# Nanobody design against an FeS assembly SUF system protein

Target sequence: MGDISEDQIMEQLEEVVDPEFDINIVDLGLIYEVTVEGNKVDILMTLTTRGCPFHGIFRDIINEELNKLDGVEEIDIELTFDPHWDPEMMSDEARREFGNIPGRSAF

Starting nanobody, numbered sequentially along the chain: QVQLVESGGRLVQTGGSLRLSCAASGDTSGLRIVGWFRQAPGKEREFVAAIQLKTGRTYYADSVAGRFTISRDNAKNTVALQMNSLKPEDTAIYYCAANEVDPGLGQKYYWGQGTQVTVSS

Here is the predicted structure of the unmutated complex.
């Protein structure tokens, strides 16, 4: 039984990059609440838009990243849009970084 | 604006293979992810596979992992879905989808019209 803390979970979530924005989900402001009870991690989070068809990719990436931590046995991810995500929820660094990203990907 | 057109759907036998193609036209420079979804009659549309254009990283639904491969051809401005070991459960309309993100954090999602894949027993 490892000593998993909420701070450790948040730190690990910083490694999870949103594939649409190329910004980690913590800096993007998507994580509203993390609670840890023994080996169970509960995550309350949002998406940048309610209608994103690719949201399932987040769930897979989050599960993959958090399962790298010893002592994580159960991960529950709950989506909420109360409150809705707002660009002001991004960190200052993330807002500056995103404002400078040119459209470079070609299909 | 971006337009997506799927092609390649047809009738195939169980165990067979099929390659779908998604061609994009218009200004595609803002696209970040291209993916495939499918919808069987009476079921909700489900995610199949996606590719992140910047990195080439791919993602697959558990139900198709190991059987389907998503890839891109930058020279042809297309994304393909190679489907192997097909099962009757793979029967569906397959849709190409893409997202576009701009500096103002505006998001647009584009969908093709779909291509029918039918896997017979």
């Amino acid at each position: 039984m490892g000593d998993i803390s909420e701070d450790q979970i948040m730190e690990q979530l910083e490694e999870v990059v949103d594939p649409e924005f190329d910004i980690n989900i913590v800096d993007l402001g998507l994580i509203y609440e993390v609670t840890v009870e023994g080996n169970k991690v509960d995550i309350l989070m949002t998406l940048t838009t309610r209608g994103c068809p690719f949201h399932g990719i987040f769930r897979d990436i989050i599960n993959e990243e958090l399962n790298k931590l010893d002592g994580v046995e159960e991960i529950d991810i709950e989506l909420t849009f109360d409150p809705h995500w707002d660009p002001e929820m991004m960190s200052d660094e993330a807002r500056r970084e995103f404002g400078n990203i040119p459209g470079r990907s070609a299909f | 604006q971006v337009q997506l057109v799927e092609s390649g759907g047809r009738l195939v036998q169980t165990g067979g293979s099929l390659r779908l193609s998604c061609a994009a036209s218009g200004d595609t420079s803002g696209l970040r992810i291209v993916g495939w979804f499918r919808q069987a009659p009476g079921k909700e549309r489900e995610f199949v596979a996606a590719i992140q254009l910047k990195t080439g990283r791919t993602y697959y639904a558990d139900s198709v992992a190991g059987r389907f491969t998503i890839s891109r051809d930058n020279a042809k401005n297309t994304v393909a879905l190679q489907m192997n070991s097909l099962k009757p459960e793979d029967t569906a309309i397959y849709y190409c989808a893409a997202n576009e993100v701009d500096p103002g954090l505006g998001q647009k999602y584009y969908w093709g019209q779909g291509t029918q894949v039918t896997v017979s027993s």

Nothing here was measured: all structures and effects on binding are computed predictions.

## Asn99→Val, Asp102→Ser and Tyr109→Arg

Q: Are these CDR3 swaps predicted to harm binding?

A: Yes, they are predicted to be deleterious and are dropped. Val99 adds packing against target Pro53 and Phe54, while position 102 makes no lasting contact either way. Arg109 hydrogen-bonds to target Thr49 and the Gly51 backbone but loses tyrosine's packing on Thr49 and Cys52. No single swap can be blamed.

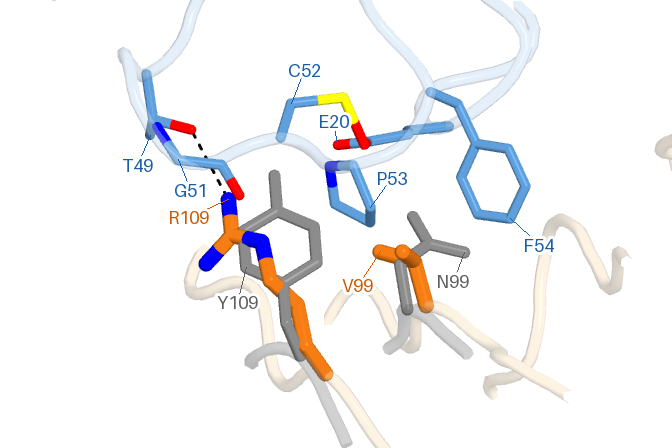
Tyr109→Arg and Asn99→Val near target Glu20, Thr49 and Pro53, with old side chains gray, new ones orange and target residues blue. Each close-up shows one of several predicted models, with close polar atoms joined by dashes; the discussion ignores those that don't recur across predictions.

## Gln107→Val

Q: Determine whether predicted binding rises after this CDR3 swap.

A: No, the prediction stays flat, so glutamine remains. Valine still touches target Phe21 but cannot hydrogen-bond to Glu20 or Thr48, suggesting those bonds add little.

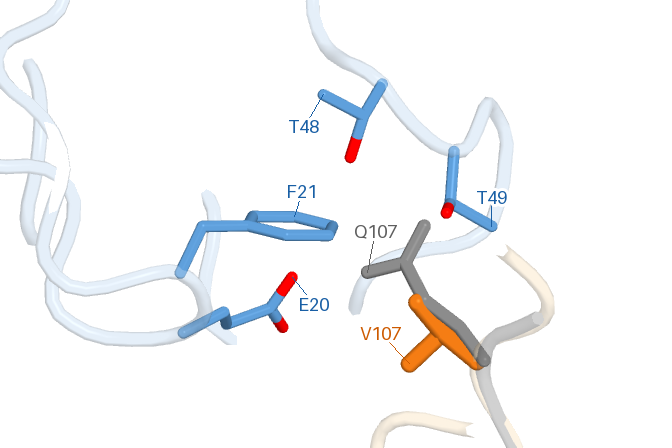
Gln107→Val with target Glu20, Phe21, Thr48 and Thr49.

## Thr28→Ile

Q: True or false: this CDR1 swap weakens predicted binding relative to the best design so far.

A: False; predicted binding is about as good, and threonine stays. Both side chains rest against target Phe107, and extra hydrophobicity brings no evident benefit.

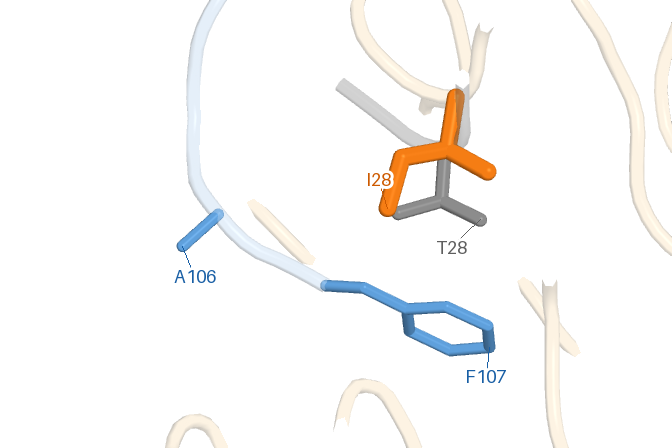
Thr28→Ile with target Ala106 and Phe107.

## Val34→Leu

Q: Does this CDR1 swap give a better predicted binder than the best design so far?

A: No, the predictions are on par, so valine stays. Leucine loses the contact with target Phe107, while binder Asn99 gains one with target Phe54.

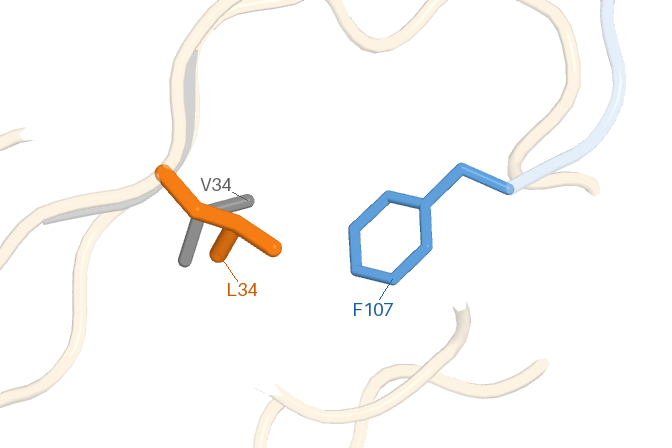
Val34→Leu with target Phe107.

## Val101→Ile

Q: Is this CDR3 swap expected to be deleterious?

A: No, it is predicted to be advantageous and is carried forward. Isoleucine keeps valine's contacts with target Glu20 and Phe21 and also reaches Phe98, so its extra carbon may improve packing against these rings. Binder Arg72 also gains a hydrogen bond to the target's Ala106 backbone.

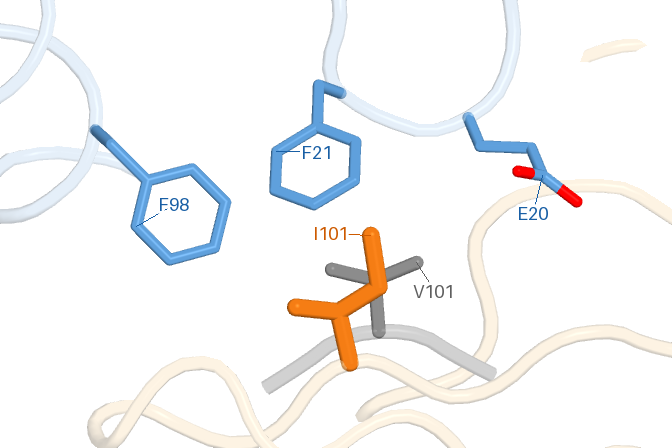
Val101→Ile with target Glu20, Phe21 and Phe98.

## Asn99→Leu

Q: Determine whether modelled binding rises after this CDR3 swap.

A: No, modelled binding falls sharply, and asparagine stays. In the best design so far, Asn99 hydrogen-bonds to target Glu20. Leucine touches Glu20 and target Phe54 but cannot make that bond, and a nonpolar group may sit poorly beside the carboxylate.

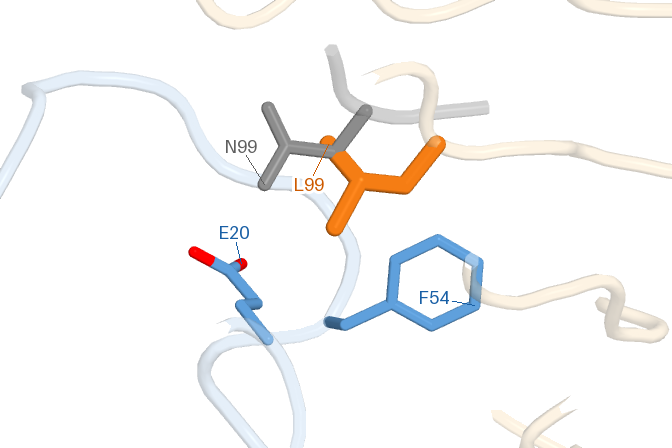
Asn99→Leu with target Glu20 and Phe54.

## Thr28→Asn

Q: True or false: with this CDR1 swap, predicted binding drops.

A: False; the prediction holds level, and the swap is set aside. Asparagine touches target Phe107 as threonine and isoleucine do, so this position seems indifferent to polarity.

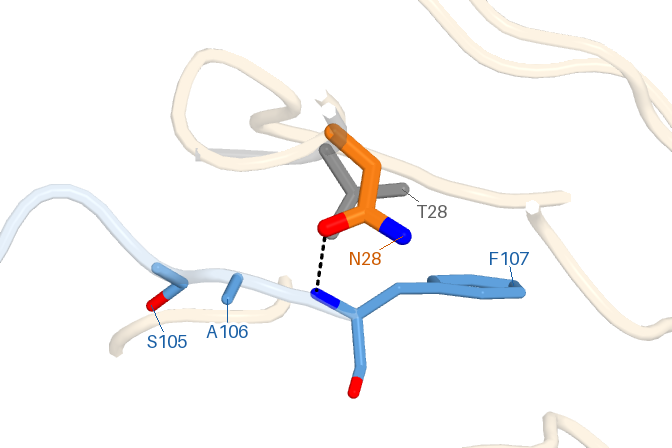
Thr28→Asn with target Ser105, Ala106 and Phe107.

## Ile101→Trp and Tyr109→Thr

Q: Is this CDR3 version predicted to outperform the best design so far?

A: No, they are predicted to be comparable, and neither swap is kept. Trp101 retains target Phe21 and Phe98 but leaves Glu20. The smaller Thr109 retains target Pro53 but leaves Thr49 and Cys52. Opposing effects could be cancelling.

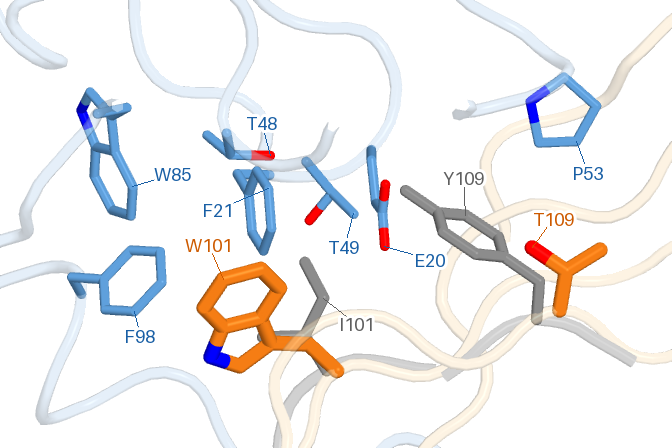
Ile101→Trp and Tyr109→Thr with target Phe21, Thr49, Pro53 and Phe98.

## Leu31→Val and Ile33→Leu

Q: Are these CDR1 swaps deleterious to predicted binding?

A: No, they improve the prediction, and both are carried forward. The shorter Val31 slips away from target Phe107. Leu33 keeps target Pro19 and Phe54 and adds Glu20, while binder Tyr109 gains packing on Glu20 and Phe54. A snugger fit there could explain the gain, though neither swap is tested alone.

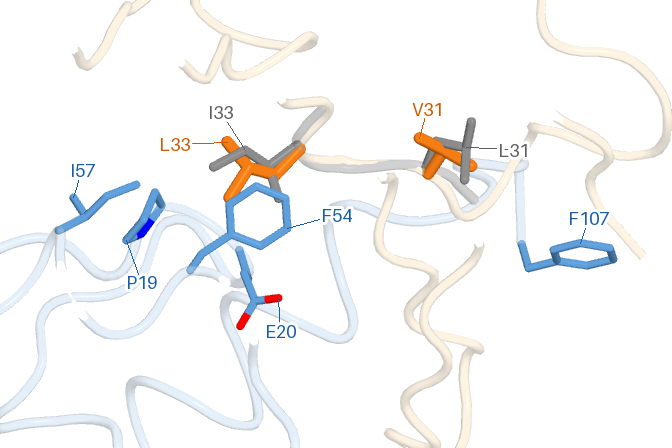
Ile33→Leu and Leu31→Val with target Pro19, Glu20, Phe54 and Phe107.

## Ala50→Ile and Ala97→Asn

Q: Determine whether these CDR2 and CDR3 swaps raise predicted binding.

A: No, predicted binding falls steeply, so both alanines stay. Ile50 extends alanine's contact with target Phe54 to Pro19 and Ile57. Ala97 grazes that same phenylalanine, and Asn97 also brushes target Pro53. The added contacts do not explain the loss; crowding or a poorly placed amide might.

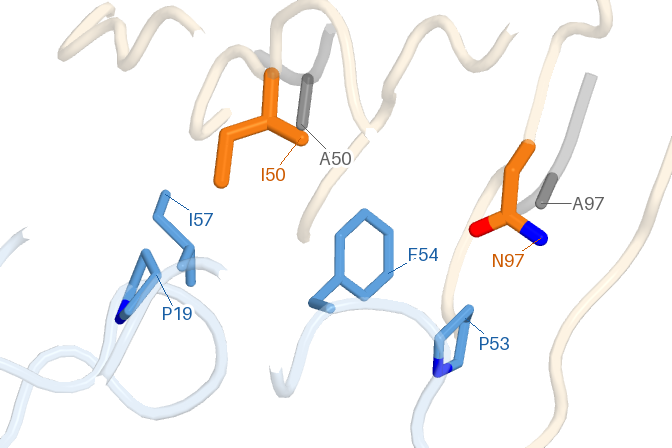
Ala50→Ile and Ala97→Asn with target Pro19, Pro53, Phe54 and Ile57.

## Thr55→Tyr, Pro103→Lys and Tyr109→Met

Q: True or false: with these swaps, the nanobody is predicted to bind less well.

A: True, predicted binding is much poorer, and all are discarded. In CDR2, Tyr55 leans on target Asp22, which threonine only grazes. In CDR3, Lys103 brushes target Phe98, where proline makes no contact. Met109 keeps target Pro53 and Phe54 but loses Thr49, Cys52 and tyrosine's hydrogen bond to Glu20. Those losses may matter, as may removing a loop-stiffening proline.

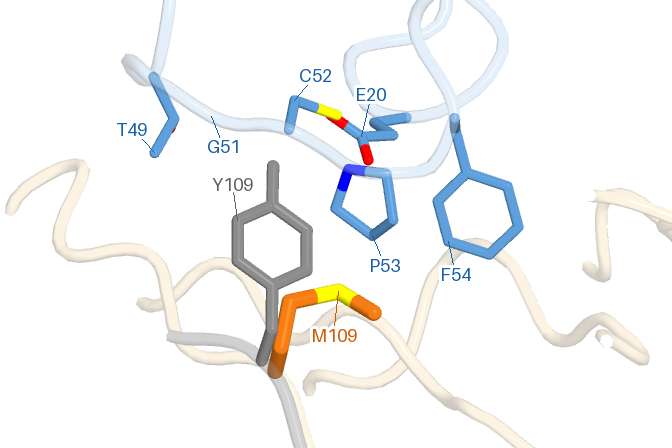
Tyr109→Met with target Glu20, Thr49, Cys52, Pro53 and Phe54.

## Gln52→Lys and Lys54→Arg

Q: Does this CDR2 version make a better predicted binder?

A: No, it is a poorer predicted binder and is dropped. Lys52 keeps the hydrogen bond to the target's Pro19 backbone and joins binder position 54 in salt-bridging target Asp22. However, the pose shifts, bringing binder Asp62 near target Asp60, where like charges may repel.

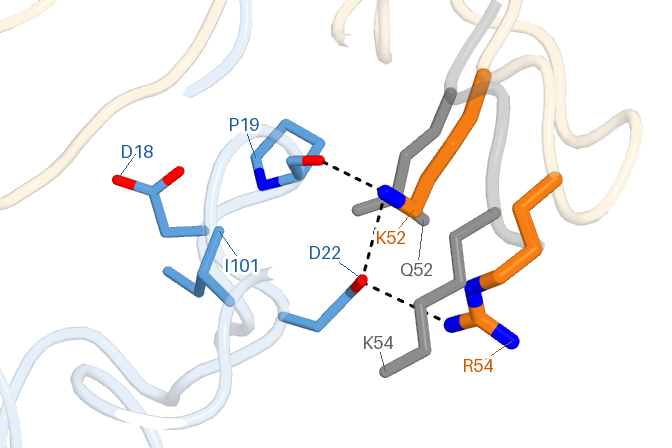
Gln52→Lys and Lys54→Arg with target Pro19 and Asp22.

## Gln107→Val, with Val31, Leu33 and Ile101

Q: Is this CDR3 swap predicted to be harmful in this background?

A: No, it is predicted to be neutral and is not adopted here. Valine keeps target Phe21 but gives up Thr49 and the hydrogen bonds to Thr48. Binder Leu105 gains contact with Phe21, perhaps compensating.

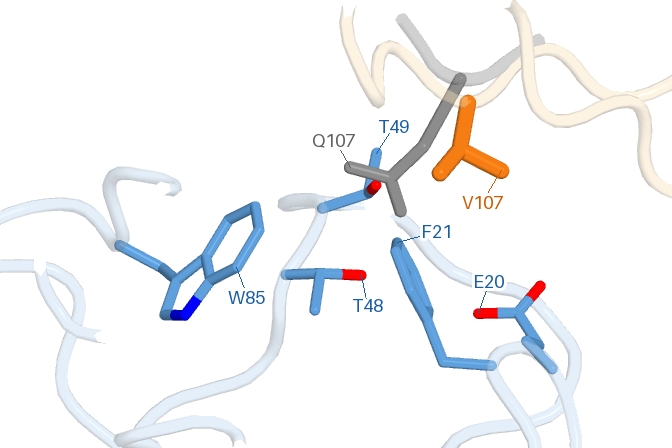
Gln107→Val with target Phe21, Thr48, Thr49 and Trp85.

## Gln52→Asn

Q: Determine whether computed binding rises after this CDR2 swap.

A: No, computed binding stays level, so glutamine remains. The shorter amide keeps the bond to the target's Pro19 backbone and trades packing on Pro19 for a hydrogen bond to Asp22. Binder Arg32 also gains a salt bridge to Asp22, with no net benefit.

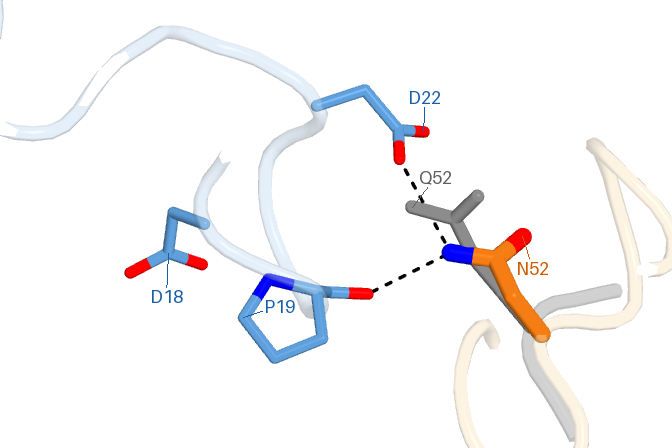
Gln52→Asn with target Asp18, Pro19 and Asp22.

## Gln52→Arg

Q: True or false: this CDR2 swap lowers predicted binding.

A: True, it is predicted to bind less well and is discarded. Arginine salt-bridges target Asp22 but loses the Pro19 backbone bond, and binder Lys54 loses its own bridge to Asp22. Together with the lysine design, this suggests that another positive charge overcrowds the site.

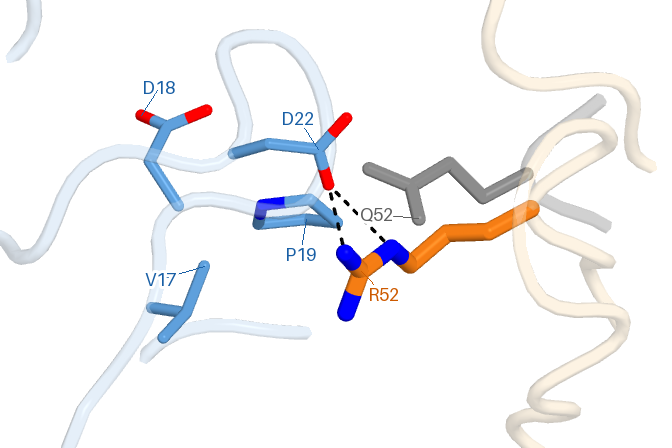
Gln52→Arg with target Asp18, Pro19 and Asp22.

## Gln52→Asn, Thr55→Arg and Gln107→Val

Q: Is this version predicted to beat the best design so far?

A: Yes, it is the better predicted binder, and all three swaps are carried forward. Asn52 bonds to target Asp22 and the Pro19 backbone, binder Arg32 replaces Lys54 as Asp22's salt-bridge partner, and Val107 keeps only target Phe21. Arg55, like threonine, merely grazes Asp22. Asn52 and Val107 are each neutral alone, so the gain may come from Arg55's charge or from the combination; the contacts do not settle it.

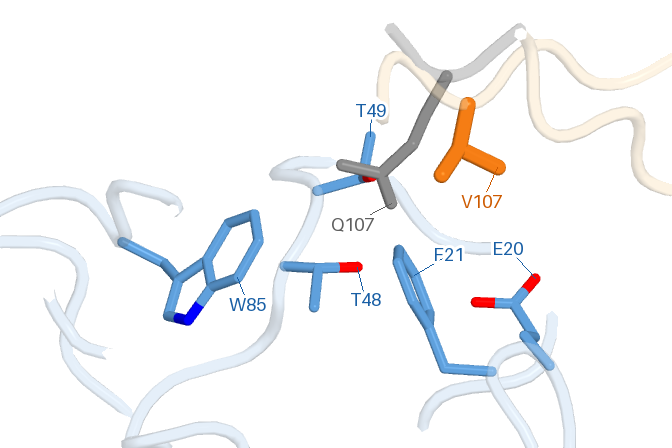
Gln107→Val with target Glu20, Phe21, Thr48 and Thr49.

## Asn99→Tyr

Q: Is this CDR3 swap expected to be deleterious?

A: Yes, predicted binding is far worse, so asparagine stays. The complex cannot be modelled reliably, leaving tyrosine's contacts unknown. Like leucine, it may be a poor substitute for a small amide bonded to target Glu20.

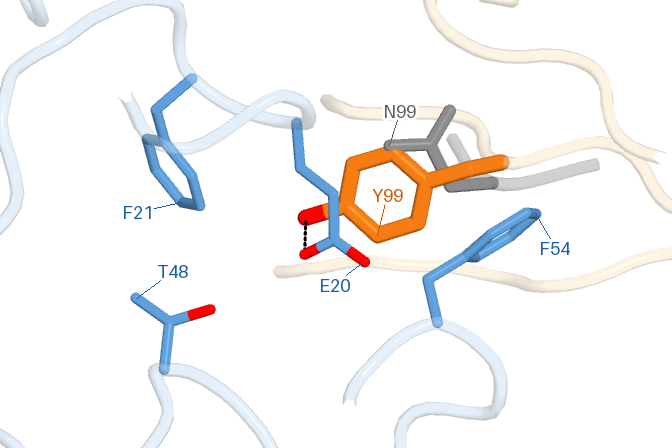
Asn99→Tyr with target Glu20, Phe21, Thr48 and Phe54.

## Lys108→Ser

Q: Determine whether predicted binding rises after this CDR3 swap.

A: No, the prediction stays flat, and lysine is retained. Neither side chain makes lasting contact with the target.

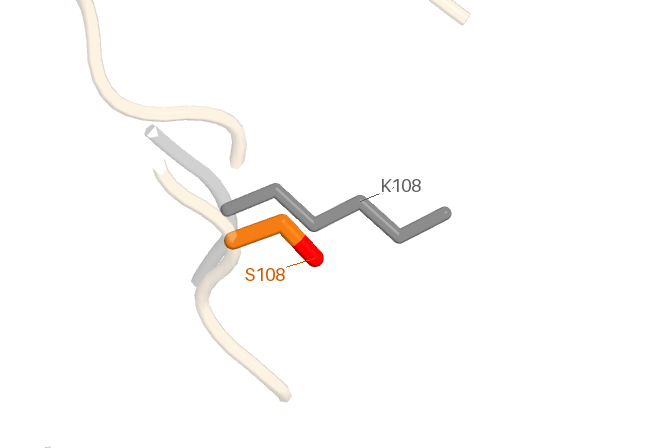
Lys108→Ser, with no target residue close enough to draw.

## What this target wants from a binder

The best design overall carries Leu31→Val, Ile33→Leu, Gln52→Asn, Thr55→Arg, Val101→Ile and Gln107→Val. It is predicted to bind far better than the starting nanobody, with a confidently modelled interface.

Final sequence: QVQLVESGGRLVQTGGSLRLSCAASGDTSGVRLVGWFRQAPGKEREFVAAINLKRGRTYYADSVAGRFTISRDNAKNTVALQMNSLKPEDTAIYYCAANEIDPGLGVKYYWGQGTQVTVSS

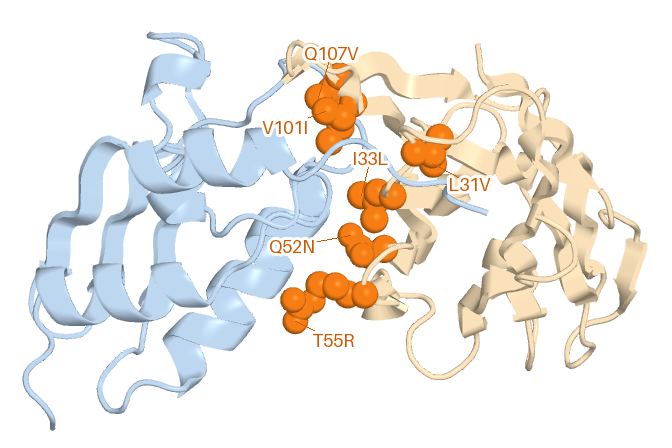
The final complex, with the target pale blue, the binder pale orange and changed side chains as orange spheres.

The predictions favor hydrophobic cover for target Phe21, from binder Ile101, Leu105 and Val107, and for target Pro53 and Phe54, from binder Leu33, Phe37, Ala50, Tyr109 and Trp111. Binder Phe47 and Tyr59 cover target Ile57, while CDR1 and framework residues surround target Phe107, with some tolerance at binder positions 28 and 34.

The target's acidic residues are best met by well-placed polar partners: binder Asn99 and Tyr109 for Glu20, Arg32 and Asn52 for Asp22, and Arg57 for Glu64.

The predictions argue against hydrophobic or bulky residues at binder position 99, a positive charge at 52, and enlarging alanines 50 and 97 together. Keeping Tyr109 looks prudent, although it is never swapped alone.